Minibinder variants against bacterial 3-octaprenyl-4-hydroxybenzoate carboxy-lyase

The target is bacterial 3-octaprenyl-4-hydroxybenzoate carboxy-lyase.

Target sequence: MRKILVGISGASSCELGFLLLKHLKEKGQIYAIISKNAKISFAKENSLLENIDFLQHIKDKFELDHVNFLDNEDISQNVASGSFGIDTTFITPCSINTLAKIACGIGDTLLTRAAGVALKEHKRLILGVREMPYSTLNLEQMSKLSNYGVIIAPPVMASYAKVDNLEKLYEFIVGKWLDIANIEHNLYQRWQNG

Starting minibinder: HRERRESRGDGDDEDIDRAVNRFFDALDDVMDNQLDRMDDEQAEAFRDTIDLAFDGFIEENDIDDEEVFEEYREFRREFNREMNR

Structure prediction before any mutation:
Amino acid sequence: MRKILVGISGASSCELGFLLLKHLKEKGQIYAIISKNAKISFAKENSLLENIDFLQHIKDKFELDHVNFLDNEDISQNVASGSFGIDTTFITPCSINTLAKIACGIGDTLLTRAAGVALKEHKRLILGVREMPYSTLNLEQMSKLSNYGVIIAPPVMASYAKVDNLEKLYEFIVGKWLDIANIEHNLYQRWQNG
Amino acid sequence: HRERRESRGDGDDEDIDRAVNRFFDALDDVMDNQLDRMDDEQAEAFRDTIDLAFDGFIEENDIDDEEVFEEYREFRREFNREMNR
């Protein structure tokens, strides 16, 4: 059974990462790491009480009981080892600061260490880099990582057929990420209707 | 060689001190294992990249502790000395 890791970073749109995790149900052994900023932003945007069990709340909201959540501050966890055998690592969304850490090999957290393992082992690494505008430095970092085989897959807006609200836009974006990992889904229509 | 930060407060401050130690340990690992393989142009681009990583680290942990900024400046000076060997 394939092992899949999803990192969720950035200050906004972390719902995309949770939605991706929802649609990974029964697709493998699923691991997740959530950055501090992603937790803070989600809690503020959803008016969560300070003492709420954040993890249980998102598990209920997005139906994530299948996901093995790991502590980003515990760099000893198995996902930081090549022998653990992570097949695919998503960092979706990926902040420009996480991008920079990966591009220069800074492994100060569990997520950035796991990304380094994916690079070293030539495993699929997918970065949903969320930023506007991109700086020259961001573009150079993305180009460098792309030359190493990293897939740069920003969450881009689409307005063509059947994408007419925010939920459908998120499903389209998540569906594109699943396509990159060769994971079947029904989140959007692939063919022109005949 | 930088002295490791000791915990100075409650759980949140202790978490920040550990994160600072991990960040600078990671920077030292990169300098020790990658710098010798860079030409001058690569080394300059690398410095810009770690500046961005440091800025993000500061923002994510809401750090305004001047000792952390001094530590980063020391790392940058050491990096420059190693480049010039």

Every structure and change in binding described here is a prediction, and none has been measured.

The first candidate combines F23V in binder helix 1 with G56T in helix 2, and comes out far behind the starting design in the prediction. Binder Phe23 originally rests against target Ile106 and Asp108, while Gly56 only grazes target Asn97. The mutant has no reliable placement. Valine may be too short to cover the target loop, or threonine may crowd a spot that suits glycine, but the effects cannot be separated. The starting design remains the incumbent.

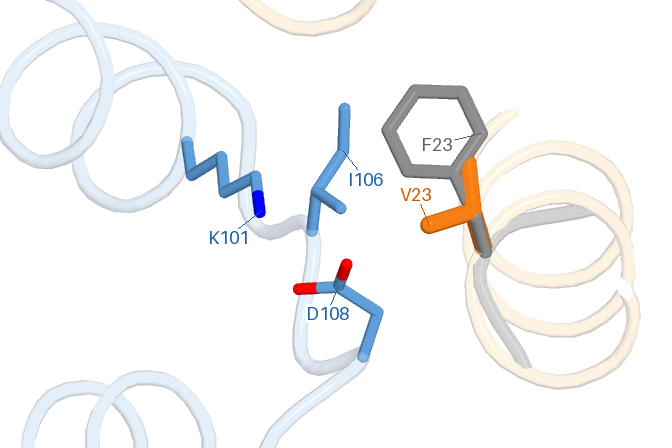
F23V overlaid on the earlier pose near target Lys101, Ile106 and Asp108, with the old side chain gray, the new one orange and target residues blue. The close-ups each come from a single predicted structure, whose polar contacts are dashed; the discussion ignores those that don't recur across predictions.

A45F, in helix 2, is computed to be strongly favorable. Alanine makes no consistent contact here, whereas phenylalanine lies against target Leu137, Glu140, Gln141 and Lys144. The ring probably adds buried surface along this target helix, where even the polar residues offer nonpolar stretches of side chain. This candidate becomes the incumbent.

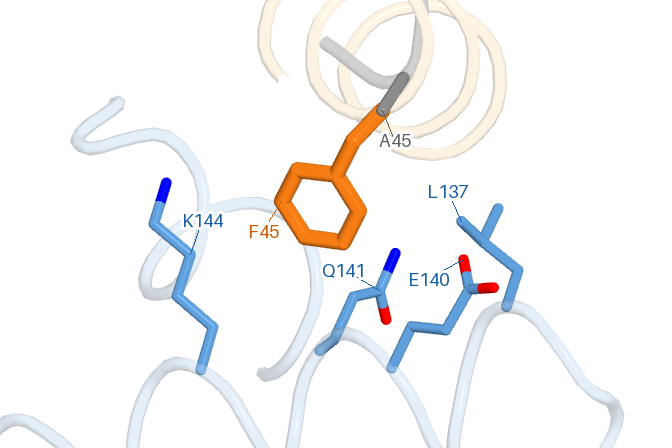
A45F beside target Leu137, Glu140, Gln141 and Lys144.

With A53W, also in helix 2, the design is much less likely to bind, by the model. Binder Ala53 lightly brushes target Ala100, Lys101 and Ile106, and the tryptophan version yields no convincing complex. Light contact need not mean spare room, and the gap is probably too small for an indole ring. Ala53 stays.

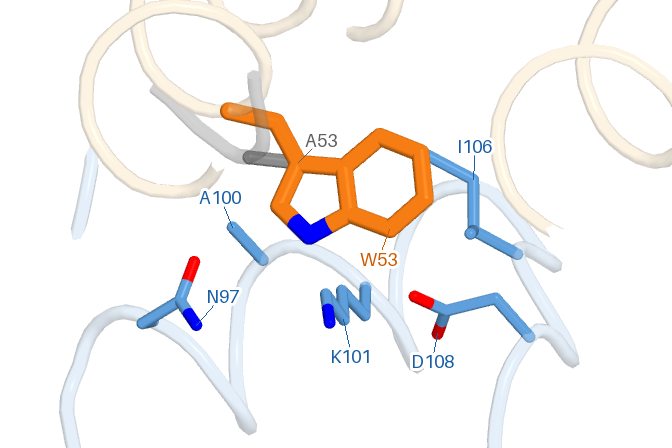
A53W overlaid on the earlier pose among target Asn97, Ala100, Lys101, Ile106 and Asp108.

Pairing F23K with V30L in helix 1 puts the candidate far behind in the prediction. In the incumbent, Phe23 covers target Ile106 and Asp108, and Val30 meets target Gly105. The double mutant cannot be placed with confidence. Lysine might pair with Asp108, but it gives up the ring's flat nonpolar face, and leucine could be too long for its close approach to the loop. Either mutation may be responsible, and neither is kept.

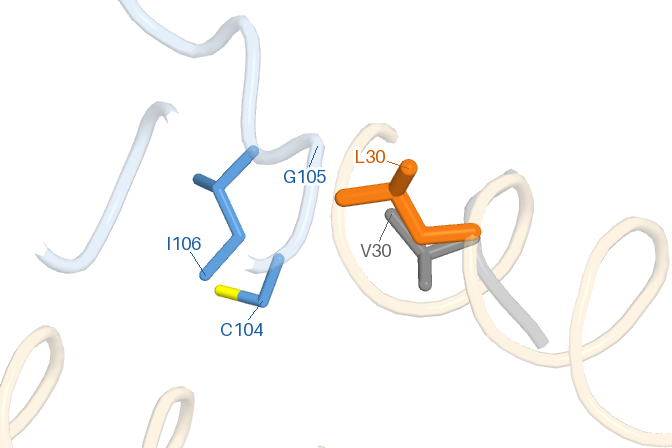
V30L overlaid on the earlier pose near target Cys104, Gly105 and Ile106.

The helix 2 mutation E60R is computed to be highly unfavorable. Binder Glu60 sits against target Lys36 and Asn37 and hydrogen-bonds to the backbone of Asn37; with arginine, no dependable pose emerges. A carboxylate can accept hydrogen bonds from backbone amides and complements a nearby lysine. Arginine can do neither, which plausibly explains the loss, and Glu60 is retained.

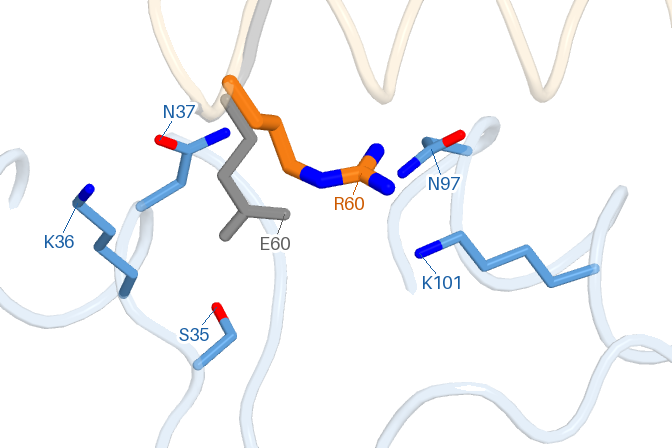
E60R overlaid on the earlier pose near target Ser35, Lys36, Asn37, Asn97 and Lys101.

F45L comes out behind the incumbent in the prediction. Where binder Phe45 spans target Leu137, Glu140, Gln141 and Lys144, leucine reaches only Lys144. Hydrophobic character alone seems insufficient at this helix 2 position, where the broader ring covers neighboring turns of the target helix. Phe45 stays.

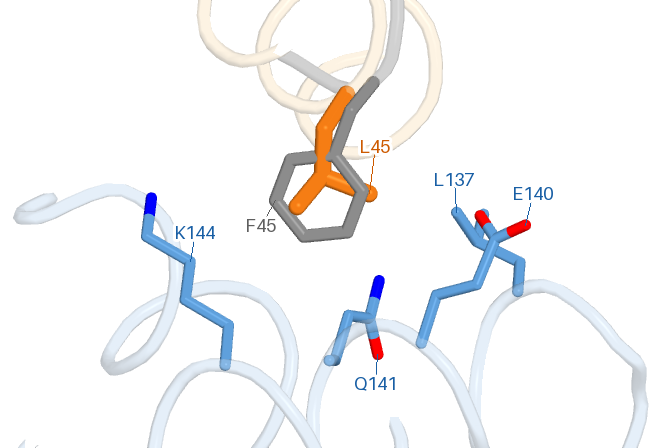
F45L beside target Leu137, Glu140, Gln141 and Lys144.

L27A, in helix 1, makes the design more likely to bind, by the model. Binder Leu27 presses against target Ile106, which alanine scarcely reaches. Meanwhile, helix 2 gains packing, between binder Thr49 and target Gln141 and between binder Ala53 and target Lys101. Removing bulk from one helix may let the other settle closer, so that a local loss of contact improves the overall fit. The incumbent now carries A45F and L27A.

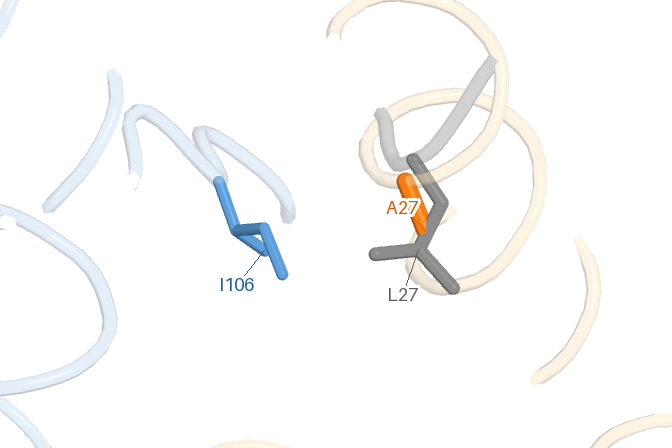
L27A next to target Ile106.

The candidate with I50V in helix 2 comes out about level in the prediction. Binder Ile50 touches target Cys104 and Ile106, while valine, shorter by a carbon, keeps only Ile106. Isoleucine's contact with the cysteine apparently contributes little. The incumbent is unchanged.

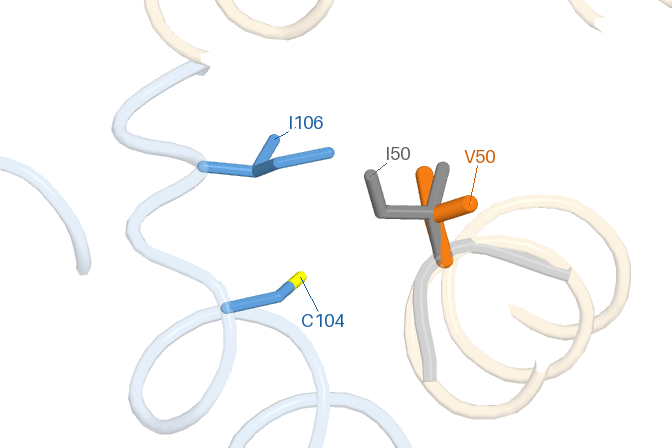
I50V next to target Cys104 and Ile106.

At the adjacent position, T49Q is computed to be very unfavorable. Binder Thr49 fits against target Ala100, Cys104 and Gln141 and hydrogen-bonds to Gln141. Glutamine preserves both interactions with Gln141 but loses Ala100 and Cys104, and binder Phe45 comes away from target Leu137. New contacts, from binder Ala53 to target Ala100 and from binder Glu60 to target Asn97, do not compensate. Compact, branched threonine seems to supply a hydrogen bond and close packing together, and it is kept.

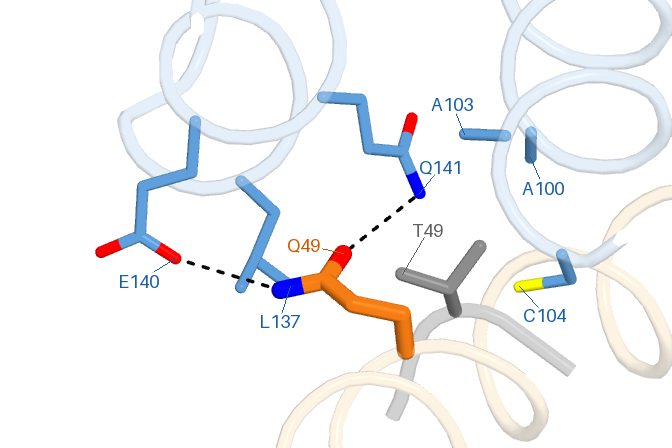
T49Q among target Ala100, Ala103, Cys104, Leu137, Glu140 and Gln141.

R22V, in helix 1, leaves the design far less likely to bind, by the model. Binder Arg22 forms a salt bridge with target Glu73, lies along Ile75 and Asp108, and hydrogen-bonds to the Asp108 backbone. The valine candidate has no well-defined position on the target. A short, neutral side chain presumably cannot replace arginine's reach, charge and hydrogen-bond donors, and Arg22 remains.

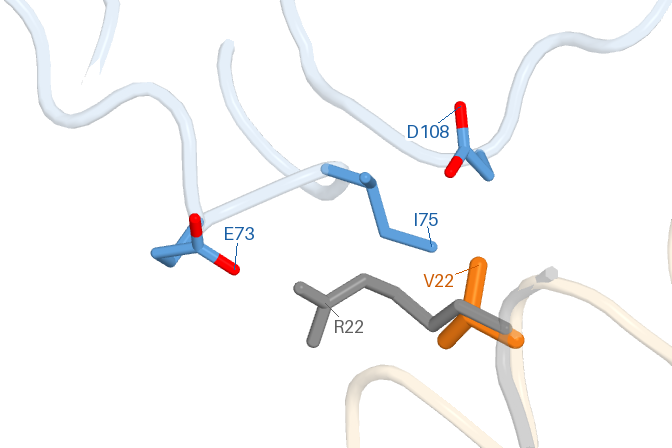
R22V overlaid on the earlier pose near target Glu73, Ile75 and Asp108.

E60K falls far behind the incumbent in the prediction. Binder Glu60 rests against target Lys36 and Asn37 and hydrogen-bonds to the backbone of both. Lysine finds no lasting contact, and the binder is modelled in a different pose. As with arginine, the likely problem is a positively charged donor at a site suited to an acceptor. The mutation is dropped.

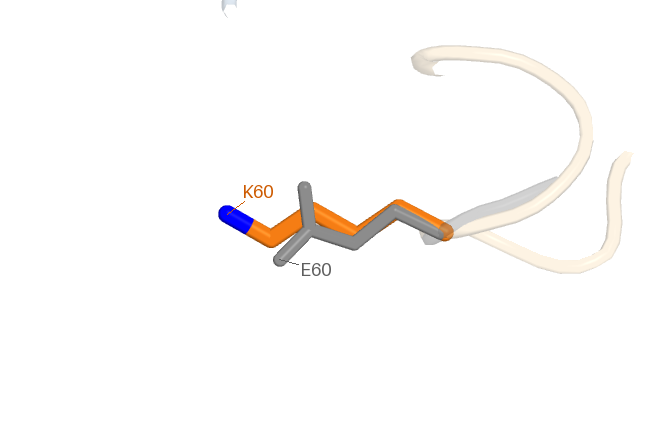
E60K with the old binder overlaid on the new pose, where no target residue is near enough to draw.

Together, F45E and N61I in helix 2 are computed to be strongly unfavorable. Beforehand, binder Phe45 covers target Leu137, Glu140, Gln141 and Lys144, and Asn61 just skims target Lys36; afterward, the arrangement of the complex is uncertain. Glutamate removes the ring and could repel Glu140 despite the nearby Lys144. That would agree with the F45L result, although N61I may also contribute. Neither is carried forward.

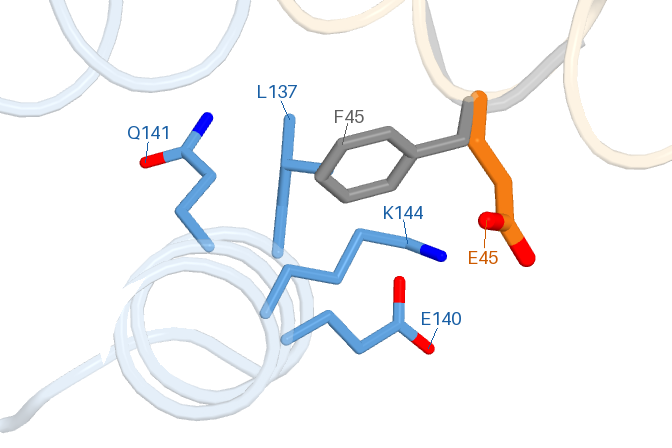
F45E overlaid on the earlier pose beside target Leu137, Glu140, Gln141 and Lys144.

By the model, the E60L candidate is much less likely to bind. Leucine cannot make the hydrogen bonds that binder Glu60 forms with the backbone of target Lys36 and Asn37, and no trustworthy pose is found. Since a neutral replacement also fares badly, charge repulsion is unlikely to be the whole explanation at this position. Arginine, lysine and leucine all lack the carboxylate, and the incumbent keeps it.

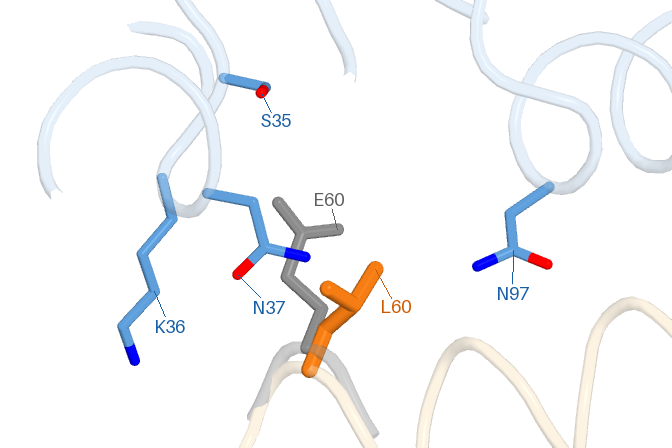
E60L overlaid on the earlier pose near target Ser35, Lys36, Asn37 and Asn97.

F23Y, in helix 1, comes out far behind in the prediction. Binder Phe23 lies on target Ile106 and Asp108, but the tyrosine candidate adopts another pose, with the ring against target Leu139. The added hydroxyl may be hard to accommodate in the incumbent's arrangement, though the contacts do not show why. The incumbent stands.

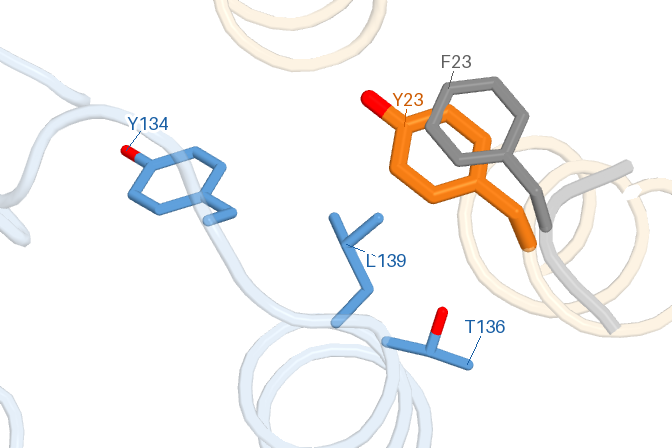
F23Y with the old binder overlaid on the new pose, near target Tyr134, Thr136 and Leu139.

Combining F23Y with I50F in helix 2 is computed to be favorable against the incumbent. Here binder Tyr23 keeps phenylalanine's contacts with target Ile106 and Asp108, and Phe50 meets target Cys104 while giving up isoleucine's contact with Ile106. Binder Ala53 gains contact with target Ala100, and binder Arg22 trades packing against target Asp108 for Glu73. Given the result for F23Y alone, Phe50 appears to adjust the fit so that tyrosine is tolerated. I50F is not tested alone, so whether tyrosine adds anything is unknown. Both mutations enter the incumbent.

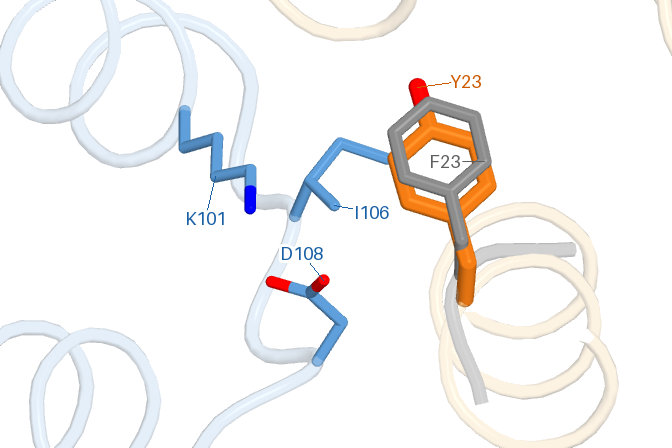
F23Y near target Lys101, Ile106 and Asp108.

Q34S, in the binder loop following helix 1, lands far behind in the prediction. Binder Gln34 makes only glancing contact with target Cys104 and Gly105. With serine the binder sits differently, and Ser34 hydrogen-bonds to the backbone of target Ile152 and touches Pro154. That bond belongs to another pose, so it is no addition to the existing interface. Glutamine's faint contacts do not explain so large an effect, and the mutation is not kept.

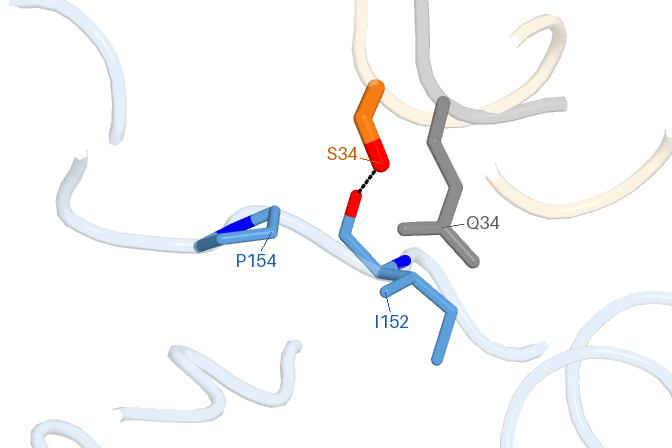
Q34S with the old binder overlaid on the new pose, near target Ile152 and Pro154.

The best design overall carries F23Y, L27A, A45F and I50F. It comes out far ahead of the starting design in the prediction, and its interface is modelled with confidence.

Its sequence: HRERRESRGDGDDEDIDRAVNRYFDAADDVMDNQLDRMDDEQAEFFRDTFDLAFDGFIEENDIDDEEVFEEYREFRREFNREMNR

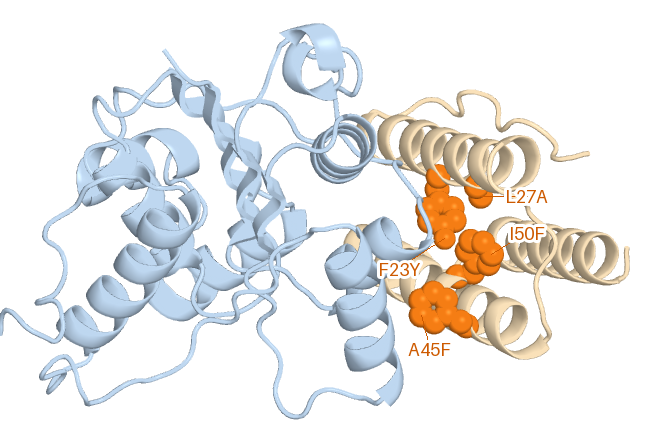
The whole final complex, with the target pale blue, the binder pale orange and the side chains changed by F23Y, L27A, A45F and I50F as orange spheres.

On binder helix 1, the predictions favor a close fit to the target loop from Gly105 to Asp108. Position 22 calls for arginine, which reaches target Glu73, Ile75 and the Asp108 backbone. Position 23 calls for an aromatic ring over target Ile106 and Asp108, with tyrosine favored only alongside Phe50. Binder Ala26 and Val30 provide compact nonpolar contacts with the loop, and alanine is preferred to leucine at position 27.

On helix 2, the predictions favor a broad ring at position 45 across target Leu137 to Lys144, threonine at 49 between target Ala100, Cys104 and Gln141, and a nonpolar side chain at 50. They also favor a small residue at 53 and glutamate at 60 to accept backbone hydrogen bonds from target Lys36 and Asn37. In the best design, binder Phe46, Asp48, Leu52 and Glu59 add contacts with target Cys104, Leu137, Ala100 and Asn37, respectively, though no candidate tests them.

The changes to avoid, by the model, are shortening Arg22 to valine, giving up the rings at 23 or 45, lengthening Thr49 to glutamine, putting tryptophan's bulk at 53, replacing Gln34 with serine, and exchanging Glu60 for a positive or nonpolar side chain.